# Mutating a minibinder against an Rrf2 family regulator

The target is an Rrf2 family transcriptional regulator from Chloroflexota.

Target sequence: MSMLLTKKADYGIRIVLELSKMPSGTLISTKELARRQGIPLPFLSKIVAELASAQILETKRGAKGGVKLSVSPEAISLLDIMEAVDGPVGLSYCAVEPGRCHREPHCSIRCCLMKVQETLRNELQNISIASLVQTESTLQS

Starting binder sequence: SPYMSPRAMREVIERLRRILEKMGGEAPEEVRELLRELREIARILEERGEAGAEEAYRRLREARERVYALLKAWRERRERR

A model of the two together, with the target as the first chain:
Amino acid sequence: MSMLLTKKADYGIRIVLELSKMPSGTLISTKELARRQGIPLPFLSKIVAELASAQILETKRGAKGGVKLSVSPEAISLLDIMEAVDGPVGLSYCAVEPGRCHREPHCSIRCCLMKVQETLRNELQNISIASLVQTESTLQS
Amino acid sequence: SPYMSPRAMREVIERLRRILEKMGGEAPEEVRELLRELREIARILEERGEAGAEEAYRRLREARERVYALLKAWRERRERR
């Protein structure tokens, strides 16, 4: 088992999913969100900042401030969150790409790995946060 | 096949535009090119609706990938400064 989400991506997905279950426009403090999710506050603050710079979250300062979604859950995919905190998702190209280590005889291997990478990215892009909320509702009925 | 609605695609376009505007002065040629691409995608959605949705989605996916790569590079430069 070698393909795991990073802690940042896992926590990022969990907080966005929680925000998506709240009424539209709801603000919640980073401290309270960290408490609910069991995430160390300094680590969550870093994740929130990265998601805000990617325009997935908005933050507001002040006594009534907090964190909220910047866009609807339908417009947020798993891939969006993963790439917002970790950068581009993919298989390692350096081992199979044009270093010429696998010269011309390995063209079919490289082609297949690129297809697998594209399939992975497409599947992650197709999983919206809204669909995860819908799945939870279905499981409760 | 893509299952993002045209409305959701427009929200993604606006999100990417806001990201690019935040980076404004540090990579102006690449930012300008991507803003033009986002405008073209929005036009496809407006003029063709569902008939243009697959092409819009494909181009939006490619644009998104480029924007996130720029965002990562932009963050790294700011951390060094």
């Amino acid at each position: 088992m070698s393909m795991l989400l990073t802690k940042k991506a896992d926590y990022g997905i969990r907080i966005v999913l929680e925000l998506s279950k709240m009424p539209s426009g709801t603000l919640i403090s980073t401290k309270e969100l960290a408490r609910r999710q069991g995430i160390p506050l300094p680590f969550l603050s870093k994740i929130v900042a990265e998601l805000a710079s990617a325009q997935i979250l908005e933050t507001k300062r002040g006594a009534k401030g907090g964190v909220k979604l910047s866009v609807s859950p339908e417009a947020i995919s798993l891939l969006d969150i993963m790439e917002a905190v970790d950068g581009p998702v993919g298989l390692s190209y350096c081992a199979v790409e044009p270093g010429r280590c696998h010269r011309e005889p390995h063209c079919s291997i490289r082609c297949c790995l690129m297809k697998v990478q594209e399939t992975l990215r497409n599947e992650l892009q197709n999983i919206s946060i809204a669909s995860l909320v819908q799945t939870e509702s279905t499981l409760q009925s | 096949s893509p299952y993002m609605s045209p409305r959701a695609m427009r929200e993604v376009i606006e999100r990417l535009r806001r990201i690019l505007e935040k980076m404004g002065g540090e990579a102006p040629e690449e930012v300008r090119e991507l803003l033009r691409e986002l405008r073209e995608i929005a036009r496809i959605l407006e003029e063709r609706g569902e008939a243009g949705a697959e092409e819009a989605y494909r181009r939006l996916r490619e644009a998104r990938e480029r924007v996130y790569a720029l965002l990562k590079a932009w963050r790294e430069r700011r951390e060094r400064r």

All structures and binding effects described here come from computation, not from measurement.

## Round 1: E65R

E65R, in the binder's third helix, leaves the modelled interface about as good as before. E65 forms a salt bridge with the target's R121, whereas arginine puts like charges together while still packing against it. The reversal is tolerated, suggesting that the original bridge contributes little. The starting design remains the reference, the design each new mutation is made on and compared with.

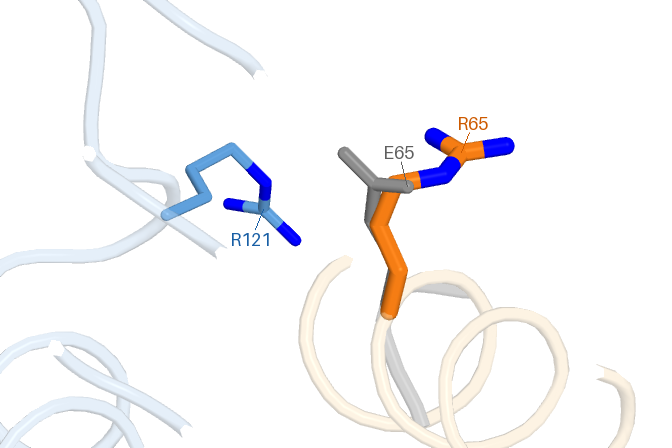
E65R beside target R121, with the old side chain in gray, the new one in orange and the target's residues in blue. In every panel, a dashed line is a polar contact in that particular model; the description keeps to bonds found in a majority of the models.

## Round 2: R15N

In the binder's first helix, R15N is predicted to destabilize the complex. R15 lies against the target's Q55, I56 and V71, hydrogen-bonds to the A75 backbone and pairs with D80. Short, neutral asparagine probably cannot replace that combination of reach and charge. The variant has no reliable pose and is dropped.

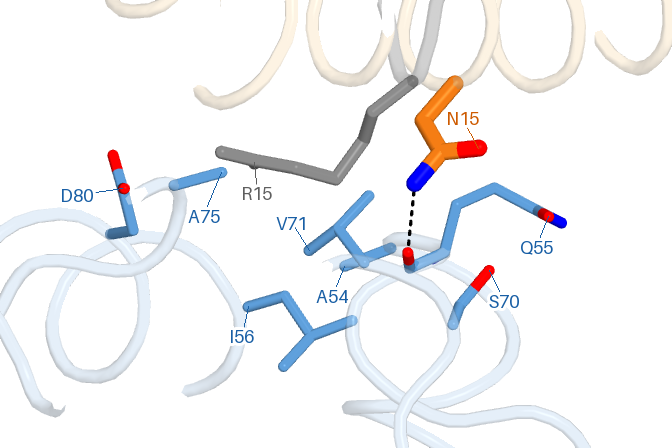
R15N with target Q55, I56, V71, A75 and D80.

## Round 3: E65A

With E65A, the modelled interface is essentially unchanged. Alanine gives up the salt bridge and only grazes the target's R121, again implying that this glutamate is dispensable. The reference stays.

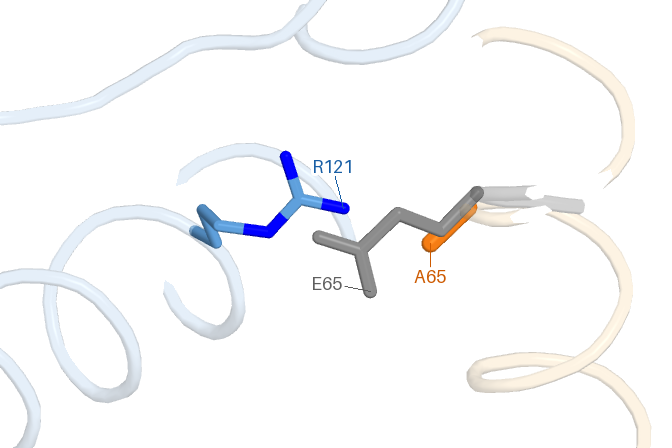
E65A next to target R121.

## Round 4: R7W

The modelled interface deteriorates sharply with R7W, near the start of the first helix. R7 forms a salt bridge with the target's E74, but the tryptophan variant cannot be placed with confidence. Lost charge and added bulk are both possible causes, and this round cannot separate them. R7 is retained.

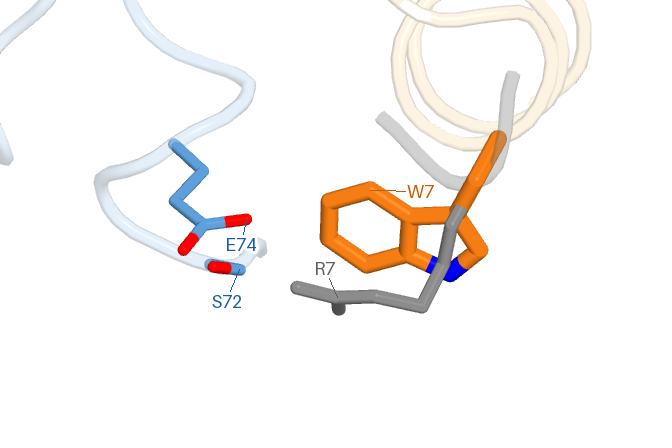
R7W near target S72 and E74.

## Round 5: A8V and R15E

Together, the first-helix mutations A8V and R15E are predicted to destabilize the complex severely, and no dependable pose emerges. Valine adds bulk where A8 rests against the target's E74 and A75, while glutamate would bring a negative charge toward its D80. Either could be responsible, and neither is kept.

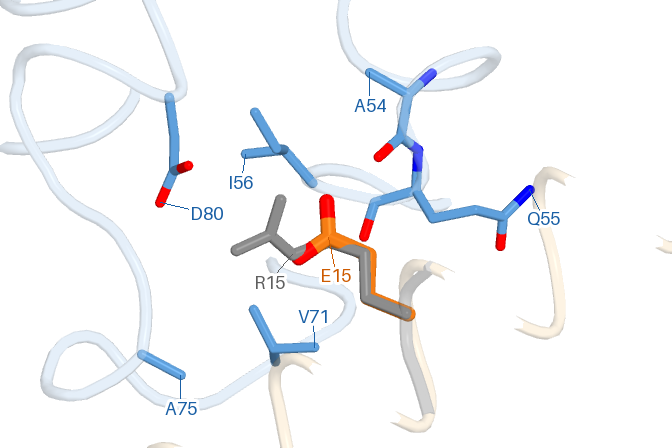
R15E, laid onto the reference's pose, with target Q55, I56, V71, A75 and D80.

## Round 6: R18E

R18E, one turn further along that helix, makes the modelled interface deteriorate greatly. R18 hydrogen-bonds to the target's Q55 and S70 and packs against Q55. Glutamate is shorter and cannot donate hydrogen bonds, a plausible explanation, although the variant's pose is too uncertain to inspect. It is discarded.

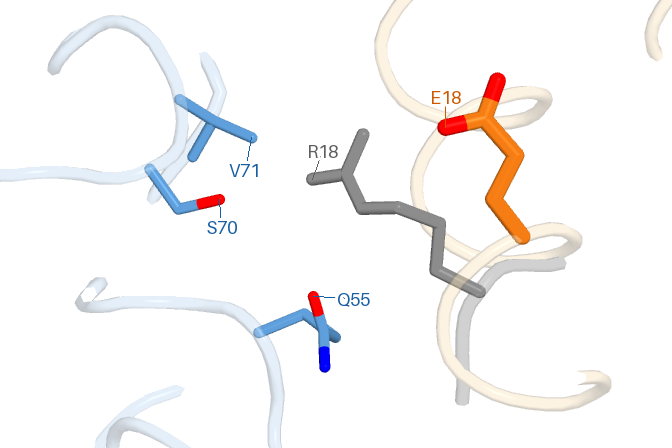
R18E, laid onto the reference's pose, with target Q55, S70 and V71.

## Round 7: E65D

E65D is predicted to stabilize the complex substantially. Aspartate keeps the salt bridge to the target's R121, despite sitting near the like-charged E83. Elsewhere, binder Y68 gains a hydrogen bond to the target's D80 backbone, R15 switches its backbone partner from A75 to A54, and R64 loses its bond to Q125.

The shorter side chain may hold the charge in a better position, but the contacts do not clearly account for so large a gain. This variant becomes the reference.

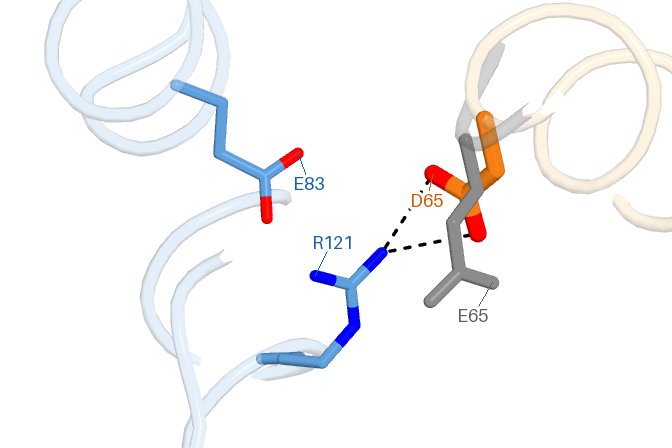
E65D with target E83 and R121.

## Round 8: Y68F

The modelled interface improves with Y68F, in the third helix. Removing the hydroxyl sacrifices the hydrogen bond to the target's D80 backbone, but the ring still packs against D80, E83 and A84. Binder R15 returns to the target's A75 backbone, and R64 recovers its bond to Q125. The ring therefore seems to be what this site needs, and the hydroxyl may cost more to bury than it repays. Y68F joins the reference.

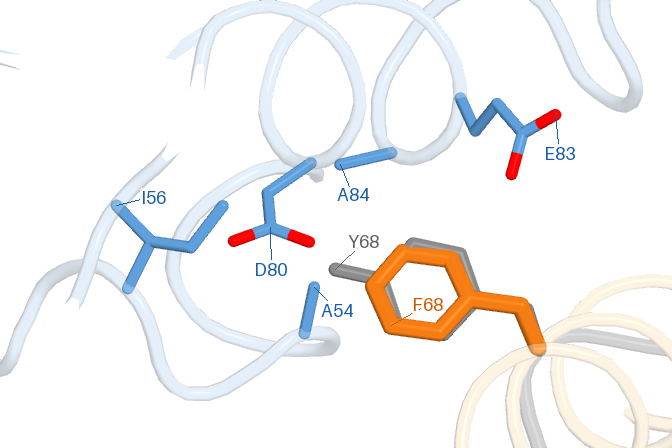
Y68F with target A54, I56, D80, E83 and A84.

## Round 9: E11I and R61S

Combining E11I in the first helix with R61S in the third is predicted to destabilize the complex. Isoleucine packs on the target's V71, E74 and A75 but cannot reproduce E11's hydrogen bonds to the side chain and backbone of S72. Serine bonds to the target's Q125, whereas R61 reaches N122. The effects cannot be separated, and both mutations are dropped.

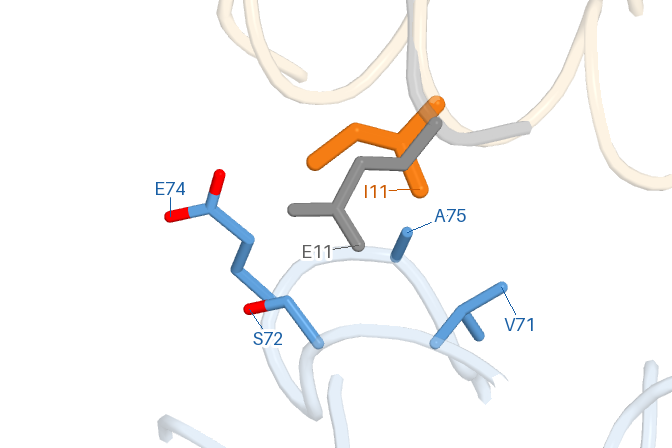
E11I with target V71, S72, E74 and A75.

## Round 10: D65Y and L71H

With D65Y and L71H, both in the third helix, the modelled interface deteriorates markedly. Tyrosine trades the salt bridge for packing on the target's P88 and R121. Histidine keeps leucine's contacts with the target's S53 and A54 and adds a hydrogen bond to S53. Meanwhile, binder F68 loses its packing on D80 and A84, so the new rings may disturb the helix's fit. The reference keeps D65 and L71.

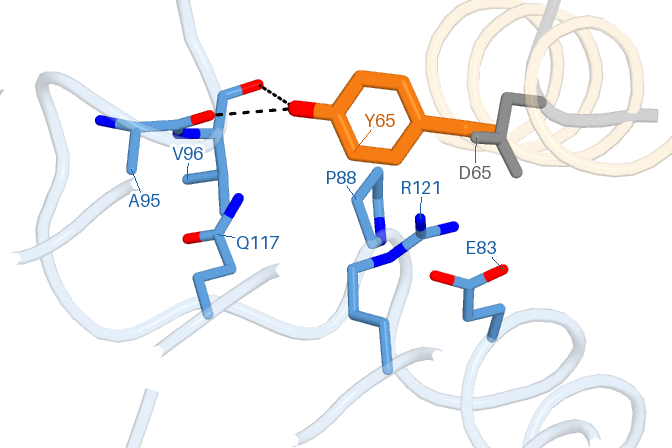
D65Y with target E83, P88 and R121.

## Round 11: D65H

D65H is predicted to destabilize the complex. Histidine packs against the target's R121 and hydrogen-bonds to it, but the salt bridge disappears, as does binder R64's bond to Q125. A polar contact apparently does not substitute for the short acidic side chain, so D65 stays.

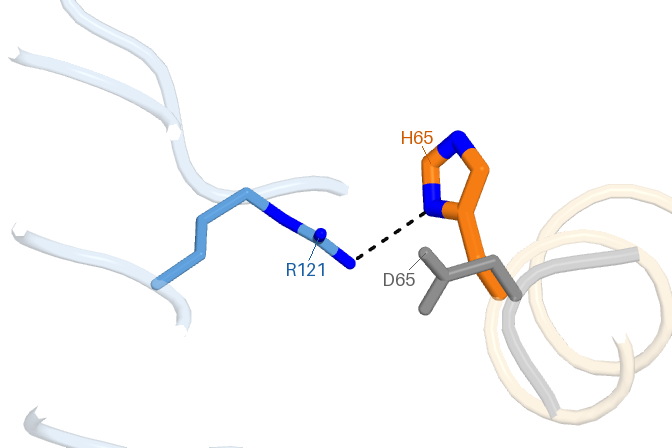
D65H beside target R121.

## Round 12: Y3F and I19G

A large deterioration of the modelled interface follows Y3F, in the binder's opening loop, and I19G, in its first helix. F3 no longer rests on the target's N126, and glycine removes I19's packing on A54 and Q55. Binder R18 also loses its hydrogen bond to Q55, and L71 its packing on S53 and A54. Glycine could leave a gap and loosen the helix, though its effect is not isolated. Neither mutation is carried forward.

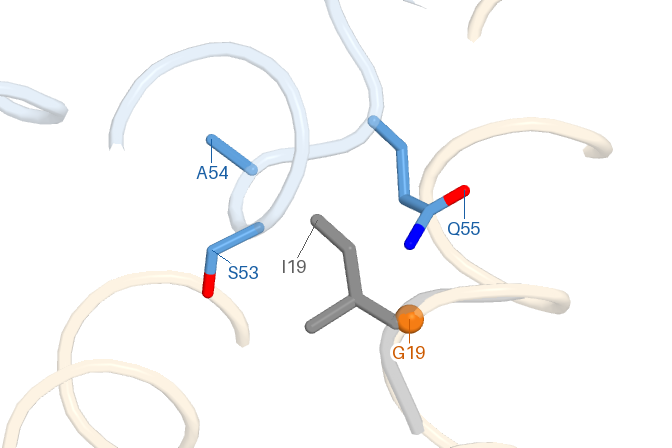
I19G with target S53, A54 and Q55.

## Round 13: R7D

R7D has little effect on the modelled interface. The salt bridge to the target's E74 vanishes, and aspartate makes no lasting contact. This suggests that the trouble with R7W lies in tryptophan's bulk or hydrophobicity rather than the lost bridge. The reference is unchanged.

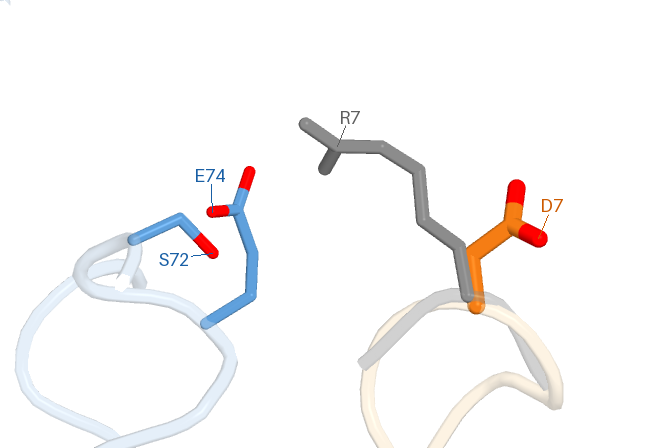
R7D near target S72 and E74.

## Round 14: E11A

The modelled interface deteriorates with E11A. Alanine loses the hydrogen bonds to the target's S72 and most of the surrounding packing, only brushing A75. Binder S5 also loses its bond to E74, and R15 its contact with I56. E11 appears to help seat this end of the helix, and it is kept.

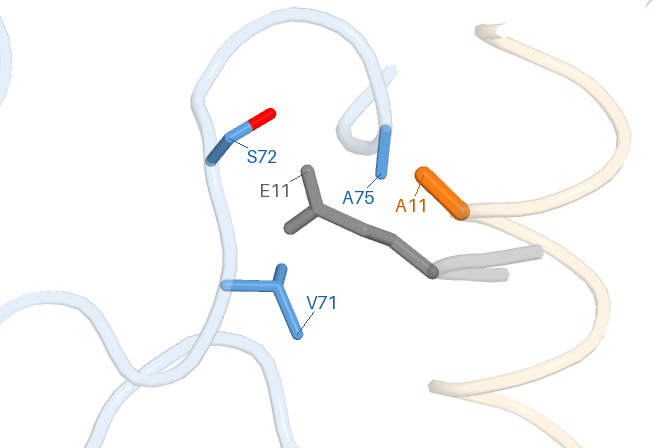
E11A with target V71, S72 and A75.

## Round 15: E11R

E11R is predicted to destabilize the complex strongly, leaving no trustworthy pose. Arginine cannot accept hydrogen bonds from the target's S72 as glutamate can, and it may crowd the site. E11 stays.

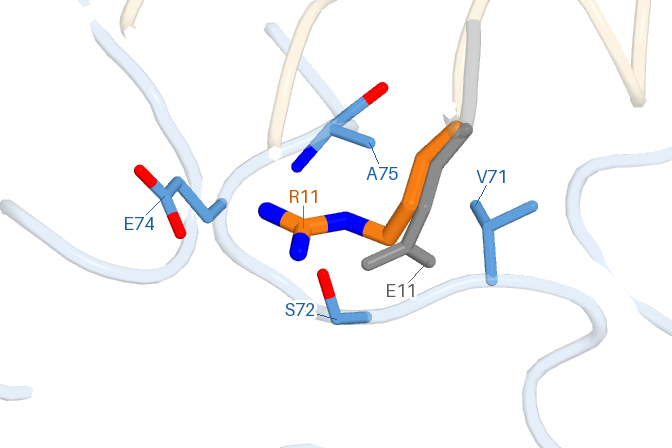
E11R, laid onto the reference's pose, with target V71, S72, E74 and A75.

## Round 16: D65R

Under D65R, the modelled interface deteriorates. Arginine packs against the target's R121 but replaces attraction with like-charge proximity. The same residue makes little difference in round 1, where it replaces glutamate. The likely cost here is therefore the loss of aspartate's particular advantage, and D65 is retained.

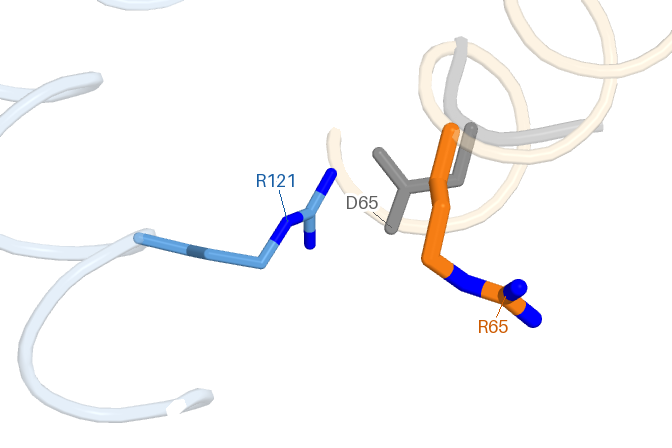
D65R beside target R121.

## Round 17: K22Q and K72W

K22Q in the first helix and K72W in the third are together predicted to stabilize the complex. K22 has no persistent target contact, whereas glutamine packs on S53 and hydrogen-bonds to its backbone. K72 touches only the target's P88, while tryptophan's broad ring covers V85, D86, G87 and P88. Binder F68 also gains contact with A54, although R64 loses its bond to Q125. Either mutation or both may supply the gain, and both enter the reference.

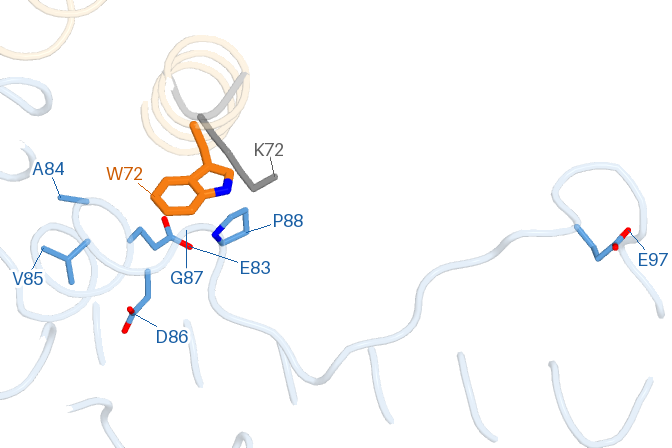
K72W with target V85, D86, G87 and P88.

## The resulting design

The best design overall carries K22Q, E65D, Y68F and K72W. Its modelled interface is confidently placed and greatly improved over the start.

Final binder sequence: SPYMSPRAMREVIERLRRILEQMGGEAPEEVRELLRELREIARILEERGEAGAEEAYRRLREARDRVFALLWAWRERRERR

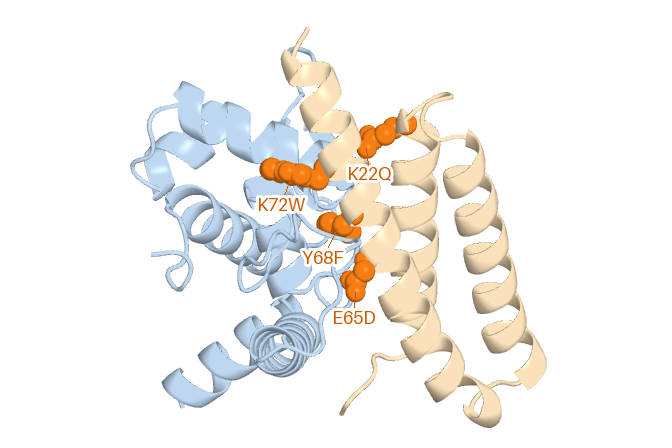
The whole final complex, with the target in pale blue, the binder in pale orange and the side chains that differ from the start as orange spheres.

## What this target wants from a binder

On the binder's first helix, the predictions favor glutamate at 11 to hydrogen-bond with target S72, arginine at 15 to reach across to D80, and arginine at 18 for Q55 and S70. Hydrophobic packing from position 19 onto A54 and Q55 also looks worth preserving, though the evidence comes from a paired mutation.

On the third helix, they favor aspartate specifically at 65, facing target R121, and phenylalanine over tyrosine at 68, against D80, E83 and A84. Glutamine at 22 and tryptophan at 72 are favored as a pair, extending contact to target S53 and the V85–P88 stretch. Binder R64 and R75 make polar contacts in both the starting and final models, but their importance is untested.

The predictions argue against shortening positions 11 or 15, reversing the charge at 11 or 18, replacing D65, or placing tryptophan at 7. They also show that salt bridges differ in value: those of R7 and the original E65 can be removed at little predicted cost.